# A nanobody against tomato ribonuclease LX

Our target was intracellular ribonuclease LX (RNALX), an RNA-cleaving enzyme from tomato, Solanum lycopersicum. The site spanned helices, strands and loops, mixing aromatic rings with histidines and charged side chains. All structures and binding effects here were inferred by computation rather than observed.

The target sequence: SQDFDFFYFVQQWPASYCDTRRSCCYPTTGKPDEDFSIHGLWPNYKDGKWPQNCDRESSLDESEFSDLISTMEKNWPSLACPSSDGLKFWSHEWLKHGTCSALNQHAYFQTALDFKTKSNLLQNLNNAGIKPRNGDYYGVESIKKAIEKGVGHTPFIECNVDSQGNHQLYQVYLCVDSSASKFIDCPIFPHGGKCGSKIEFPSFSTNDDHDEF

The starting binder, a 122-residue nanobody: DVQLVESGGGLVQPGGSLRLSCVASGFTFSEYAMGWVRQAPGKGLEWVSYISSGGSTGYADSVEGRFAISRDNAKNTLYLQMNRLKPEDTAVYYCAKEFFKHYWSSSSYDIAGQGTQVTVSS

The two are predicted to dock like this:
Amino acid sequence: SQDFDFFYFVQQWPASYCDTRRSCCYPTTGKPDEDFSIHGLWPNYKDGKWPQNCDRESSLDESEFSDLISTMEKNWPSLACPSSDGLKFWSHEWLKHGTCSALNQHAYFQTALDFKTKSNLLQNLNNAGIKPRNGDYYGVESIKKAIEKGVGHTPFIECNVDSQGNHQLYQVYLCVDSSASKFIDCPIFPHGGKCGSKIEFPSFSTNDDHDEF
Amino acid sequence: DVQLVESGGGLVQPGGSLRLSCVASGFTFSEYAMGWVRQAPGKGLEWVSYISSGGSTGYADSVEGRFAISRDNAKNTLYLQMNRLKPEDTAVYYCAKEFFKHYWSSSSYDIAGQGTQVTVSS
Repeated sequence: SQDFDFFYFVQQWPASYCDTRRSCCYPTTGKPDEDFSIHGLWPNYKDGKWPQNCDRESSLDESEFSDLISTMEKNWPSLACPSSDGLKFWSHEWLKHGTCSALNQHAYFQTALDFKTKSNLLQNLNNAGIKPRNGDYYGVESIKKAIEKGVGHTPFIECNVDSQGNHQLYQVYLCVDSSASKFIDCPIFPHGGKCGSKIEFPSFSTNDDHDEF
Repeated sequence: DVQLVESGGGLVQPGGSLRLSCVASGFTFSEYAMGWVRQAPGKGLEWVSYISSGGSTGYADSVEGRFAISRDNAKNTLYLQMNRLKPEDTAVYYCAKEFFKHYWSSSSYDIAGQGTQVTVSS
């Protein structure tokens, strides 16, 4: 159905996914780049509620988006264990969220890829001197301002906790209008995932960093 | 396959209490965060509460102080104690399982059961 109000467009930082006590597994295509990756594009209502699973019979069909697969492997990797390709993750995102989006599969995935490019998060942070570095802390307000300067809209920052108990940048939420055409101000921000005033932005570079456990 | 079976709902007057249960199978229950979501008639889904595998909890503002989530890993069972119930709490309540390693967020948790109806009316 098309009765939702907006999308959350959600990106995650792979280092912050992987450096918790439960760790992670790299996809069969290898370690993802040191960049934000897509979590999902999620229909929502402005009252904080959401739809999901709007067509339980709409299975993922690879032939509908085959031209996007290599780009999705780069930009939408799964870090779930055991190591696999992205198809299980993309199927989950499609069935739960995509079926409620009023987009077909190709348009759904292409739209998320386009918004990742438009958001340009890593570069926007870098322009403000905010770079992934183990042991460095950044103000959450500085992170928000850096992203807002580049995107034109205030993001929501979700944090998680690494294996040492440190709060770190985990996910960035931006809002997209219901026609999936542009970023908008969020009608409502998500609840939870509080960061405090300063947080880490951990490195996710080569295998030489494996000792970050 | 993941199975989640909710129970404990019913009809209760405002100010009353109910305790919901969710029996889980098809996965190693103790390793996953769990939560409760609800859906009032004609409305979207709403996040209620989560409990991490380590026992840390969180609640939606609308229920904080009234609801208490807990788990019994030996029985593969998740609970929601609901006190001081209001008509606004009327909904089908679903048990939800963490999809990825994530300690909160409704989008990271999946429902699999039929839910249990809670009706609060005089």

Numbering runs sequentially along each chain, with no antibody scheme. At the start, the binder's framework residues V37, L45 and W47 lay against target W50. Most other contacts came from its long CDR3 loop, with salt bridges at either end: E98 to target R22, and D110 to target K96. Each round applied mutations to the running best.

## Around target Y17 and F89

In round 1, under F100H, predicted affinity for the target went down. The phenylalanine had rested against target Y17, A80 and F89, and histidine kept the aromatic partners but lost A80. Binder K101 gained hydrogen bonding to target Y17, apparently too little to offset a smaller, more polar ring. The starting design stayed the running best.

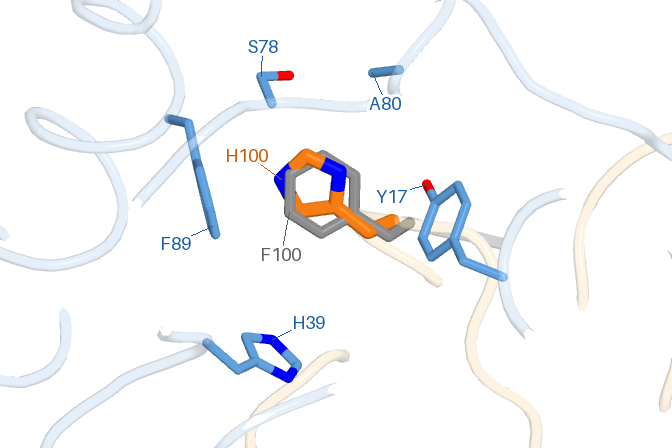
F100H with target Y17, A80 and F89, showing the old side chain in gray, the new in orange and target residues in blue. Dashes in these pictures mark polar contacts in a single prediction; the text follows the consensus of the predictions, so the two can differ.

In round 2, F100L was roughly neutral for predicted binding and was not kept. Leucine still touched target Y17 but traded A80 and F89 for H39. Set beside histidine, this suggested that a nonpolar side chain could stand in for the ring.

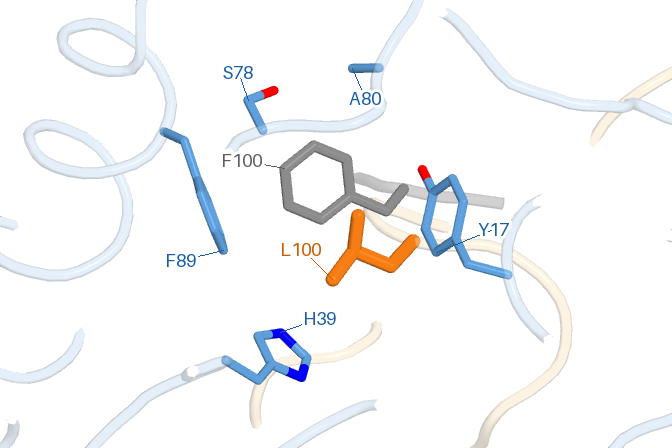
F100L among target Y17, H39, A80 and F89.

## Along target H92 and K96

Following S105I and D110S in round 3, the binder was predicted to bind far more weakly, and both were dropped. S105 had only grazed target W42 and Y173, whereas D110 had hydrogen-bonded to target H92 and paired with K96. The variant could not be placed reliably. Losing the salt bridge was a plausible cause, but the isoleucine may also have mattered.

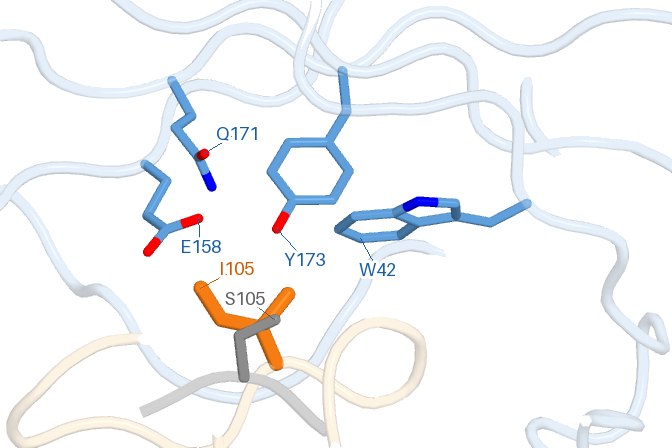
S105I beside target W42, E158, Q171 and Y173.

The outcome of F99Y and F100Y, in round 4, was a more stable modelled complex and a new running best. Position 99 still leaned on target H92, and position 100 still met target Y17 and F89, though no longer A80. Tyrosine preserves the ring and adds a hydroxyl, but these contacts did not explain the gain or show which mutation supplied it.

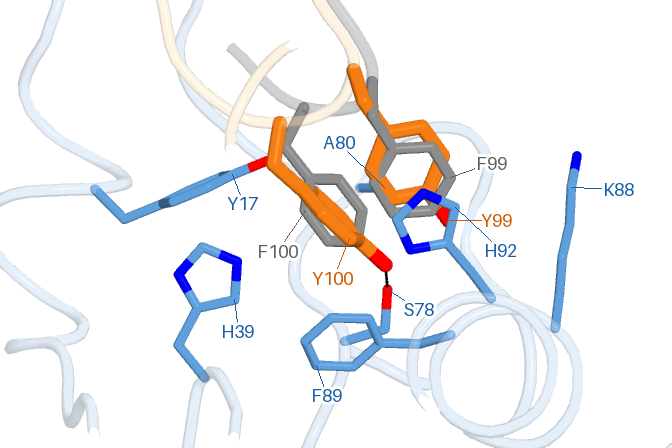
F99Y and F100Y with target Y17, H39, F89 and H92.

## Between target T20 and E158

Under H102R, in round 5, computed affinity fell sharply, so the histidine stayed. It had touched and hydrogen-bonded to target T20, while the arginine variant had no dependable binding position. A long, positive side chain may have been hard to accommodate near target R22.

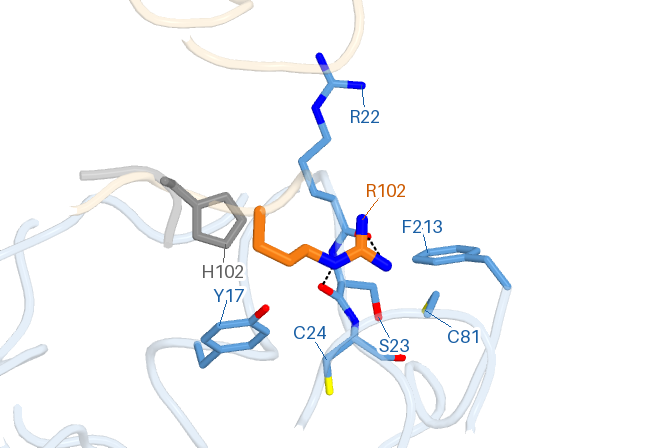
H102R near target Y17, R22 and S23, with the old binder laid onto the new pose.

In round 6, H102S was favorable for predicted binding and joined the running best. Serine gave up target T20 for a hydrogen bond to target E158. Farther along, binder S105 settled against target W42, and binder S106 and S107 gained hydrogen bonds to target K96 and H97, respectively. A small polar residue may have let the whole loop seat better.

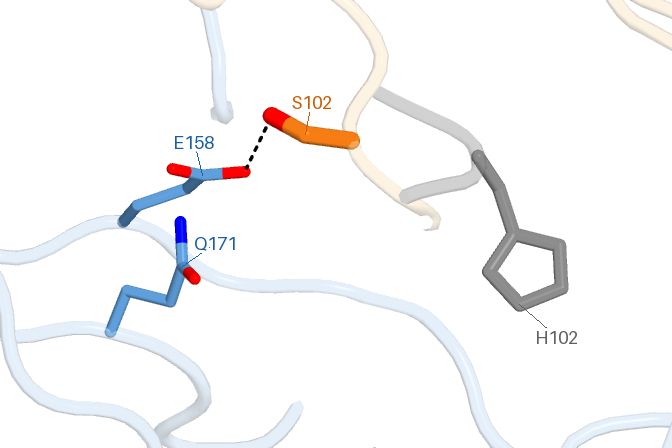
H102S near target E158 and Q171, with the old binder laid onto the new pose.

## Across the site, from target F89 to W42

Following Y99Q in round 7, the binder was expected to hold the target far more weakly, and the mutation was discarded. The tyrosine had lain against target F89 and H92; with glutamine, no trustworthy arrangement emerged. A flexible amide probably could not replace a broad aromatic face.

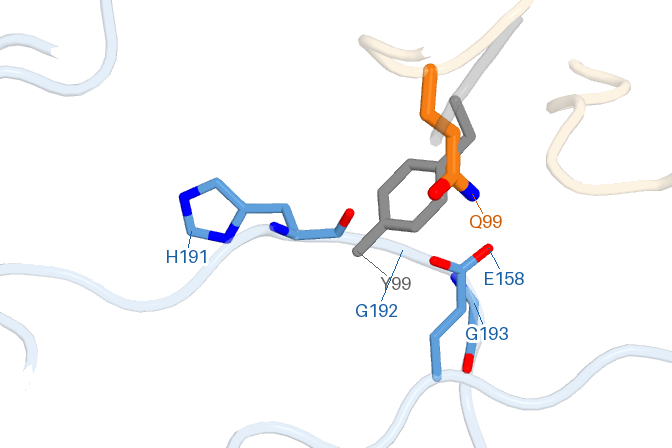
Y99Q with target E158, H191 and G192, the old binder superimposed on the new pose.

In round 8, K101F with S107N destabilized the modelled complex, and neither was kept. Phenylalanine stayed against target Y17 and R22 but lost K101's hydrogen bonds to target Y17, T20, S23 and Y170. Asparagine reached target W50 but gave up the serine's hydrogen bond to H97. The added packing seemingly failed to repay the lost polar contacts, though neither mutation was tested alone.

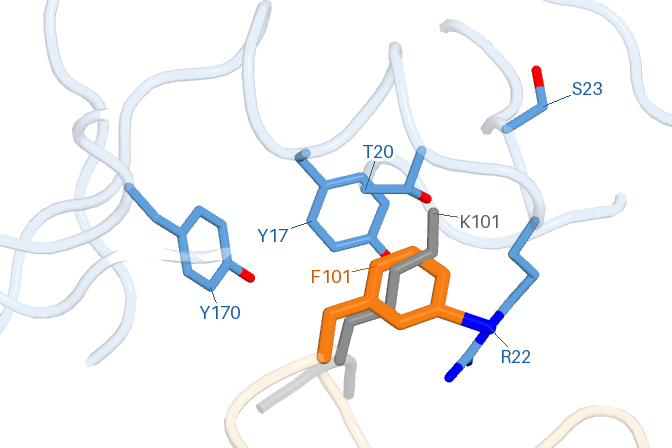
K101F among target Y17, T20, R22, S23 and Y170.

Under Y100T, W104T and S107L, in round 9, predicted affinity held about steady, and the running best was unchanged. T100 hydrogen-bonded to target H39 but surrendered the tyrosine's broad packing. T104 exchanged target H191 for F156, E158 and a hydrogen bond to Y173, while L107 added contact with target W50. Gains and losses may have cancelled.

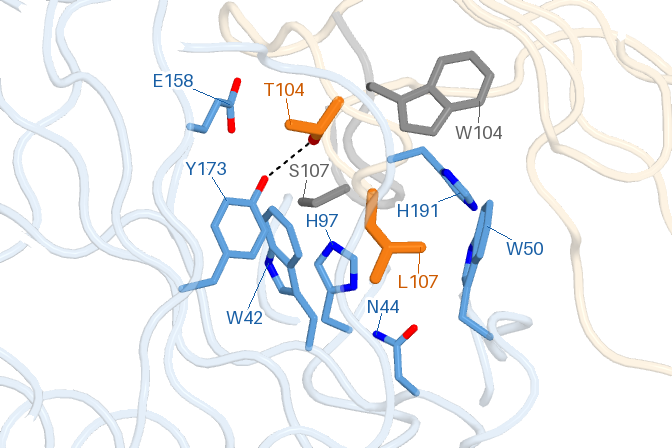
S107L and W104T with target W42, W50, H97, E158 and Y173.

In round 10, Y99H with Y100F was strongly unfavorable for computed binding and was set aside. Both tyrosines had touched target F89, and Y100 had hydrogen-bonded to target Q12; the variant's placement was too uncertain to read. Phenylalanine had been workable at 100 in the starting design, which cast suspicion on H99 without isolating it.

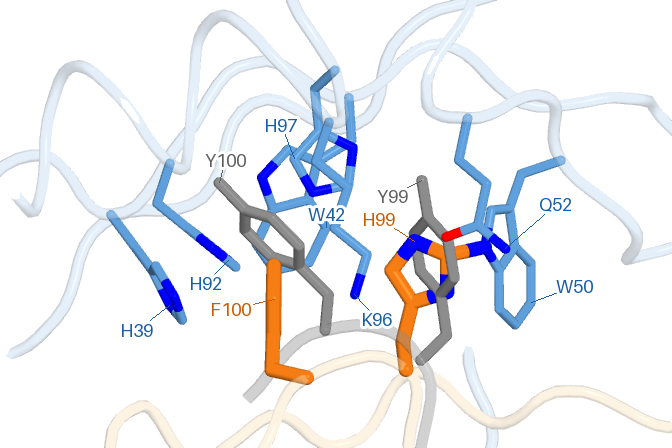
Y99H and Y100F with target W42, W50, H92 and K96, the old binder laid onto the new pose.

## Around target K96 and H97

Following K101G, S107D and Y109F in round 11, the binder was predicted to bind more strongly, and all three were carried forward. D107 kept the serine's hydrogen bond to target H97, added one to H39 and formed a salt bridge with K96, despite the like charge of target E93 nearby. Glycine shed most of the lysine's contacts but removed a positive charge from beside target R22. Backbone hydrogen bonds survived from position 101 to target Y170 and from 109 to target K96. Better charge matching was a reasonable explanation, with credit belonging to the set.

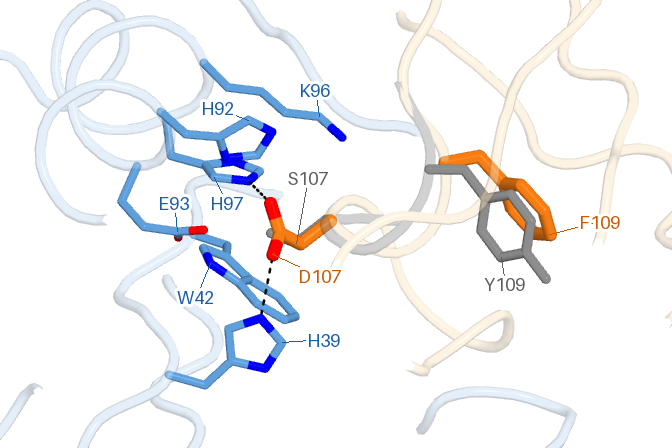
S107D and Y109F among target H39, W42, E93, K96 and H97.

The outcome of D110H, in round 12, was a less stable predicted complex, so aspartate remained. It had hydrogen-bonded to target H92 and formed a salt bridge with K96, whereas histidine made no lasting contact with the target. This single mutation suggested that a negative charge mattered here.

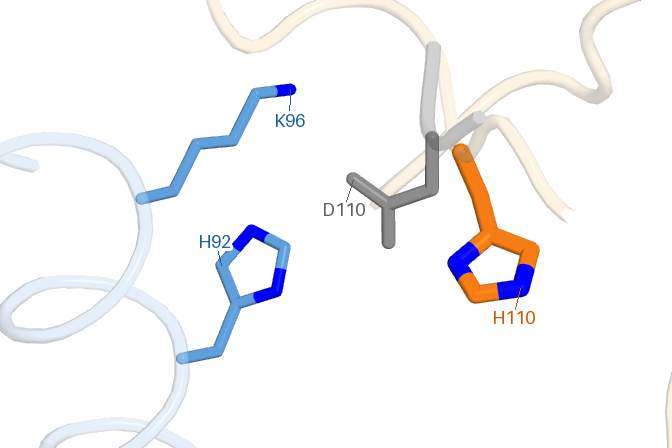
D110H beside target H92 and K96.

Under G101K, F109Y and D110F, in round 13, modelled affinity dropped steeply, and none was retained. The old residues had engaged target Y170, K96 and H92, but the variant had no reliable placement to compare. Undoing part of round 11 and replacing the aspartate with a bulky, uncharged ring could both have contributed.

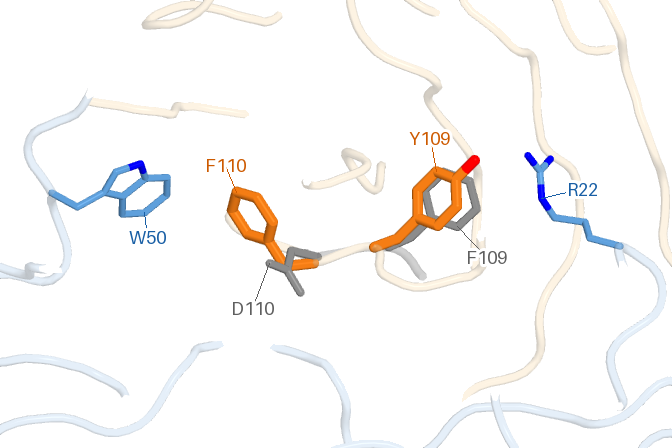
D110F and F109Y with target R22 and W50, the old binder superimposed on the new pose.

## From target W42 and W50 to G192

In round 14, S106P was favorable for predicted binding and became part of the running best. Proline kept the serine's contact with target W50 and its backbone hydrogen bond to K96, and added packing against W42. Binder Y100 and W104 gained hydrogen bonds to target Q12 and E158, respectively. Proline's nonpolar ring likely suited the target's tryptophans, and its restricted backbone may have steadied the loop.

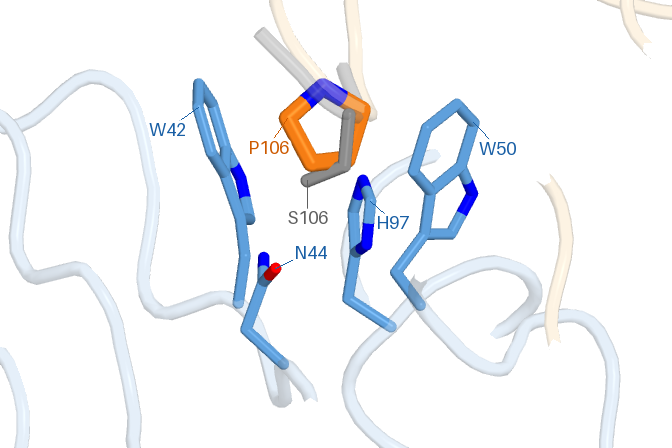
S106P with target W42, N44, W50 and H97.

Following W104Q, P106F and D110H in round 15, computed binding was far weaker, and the running best stood. Q104 still touched target E158 but lost the tryptophan's hydrogen bonds and its hold on target G192 and G193. F106 kept only target W50, and H110 merely brushed target K96. D110H had already hurt alone, so the larger drop hinted at a further cost from one or both companions.

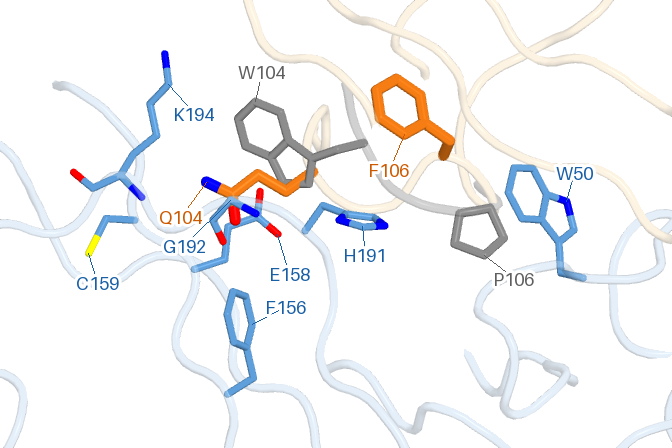
W104Q and P106F with target W50, F156, E158 and G192.

## The helical face at target F89 and H92

In round 16, Y99K, G101W and D107N greatly destabilized the modelled complex and were dropped. The binder shifted on the target. K99 lost target F89 and paired with E93, close to the like charge of target K96, while W101 left target Y170 to lie against F89 and H92. N107 abandoned target H39, W42 and H97 for Y173, P190 and H191. With so much rearranged, no single mutation could be blamed.

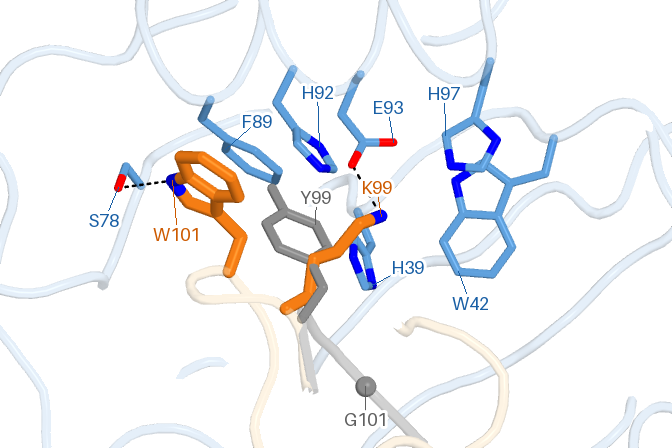
G101W and Y99K with target S78, F89, H92 and E93, the old binder laid onto the new pose.

Under Y99N, in round 17, predicted affinity went far down, and tyrosine was retained. Where the ring had covered target F89 and H92, asparagine scarcely reached H92. Next door, binder Y100 lost target Q12 and Y17, suggesting that the ring at 99 also helped position its neighbor.

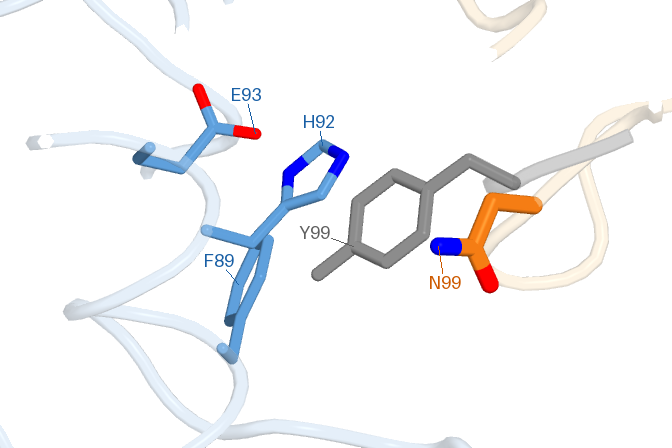
Y99N beside target F89, H92 and E93.

## The whole interface

The overall best came from round 14 and carried F99Y, F100Y, K101G, H102S, S106P, S107D and Y109F. Its predicted binding was far better than the start's, and its interface was modelled with confidence.

Its sequence: DVQLVESGGGLVQPGGSLRLSCVASGFTFSEYAMGWVRQAPGKGLEWVSYISSGGSTGYADSVEGRFAISRDNAKNTLYLQMNRLKPEDTAVYYCAKEYYGSYWSPDSFDIAGQGTQVTVSS

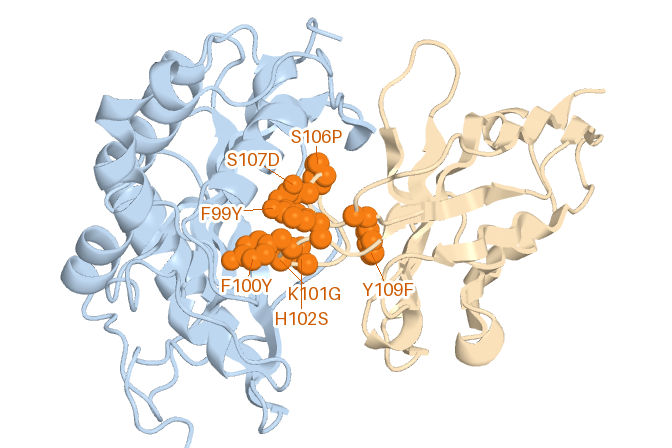
The whole final complex, with the target pale blue, the binder pale orange and side chains that differ from the start as orange spheres.

So what did this target want from a binder? The predictions favored an aromatic ring, phenylalanine or tyrosine, at binder position 99 against target F89 and H92, and aspartate at 110 facing target H92 and K96. They favored a small polar residue at 102 near target E158, and proline at 106 against target W42 and W50. Position 100 was more tolerant, with tyrosine reaching target Q12, Y17 and F89 in the best design.

Binder G101, D107 and F109 were favored as a group. In the best design, D107 hydrogen-bonded to target H39 and H97, although its salt bridge to K96 was gone. Binder L45 and W47 on target W50, E98 on target R22, and W104 on target E158 and G192 also carried the interface, but none was varied alone.

The predictions argued against polar amides at 99, histidine at 100, arginine at 102, and giving up the negative charge at 110.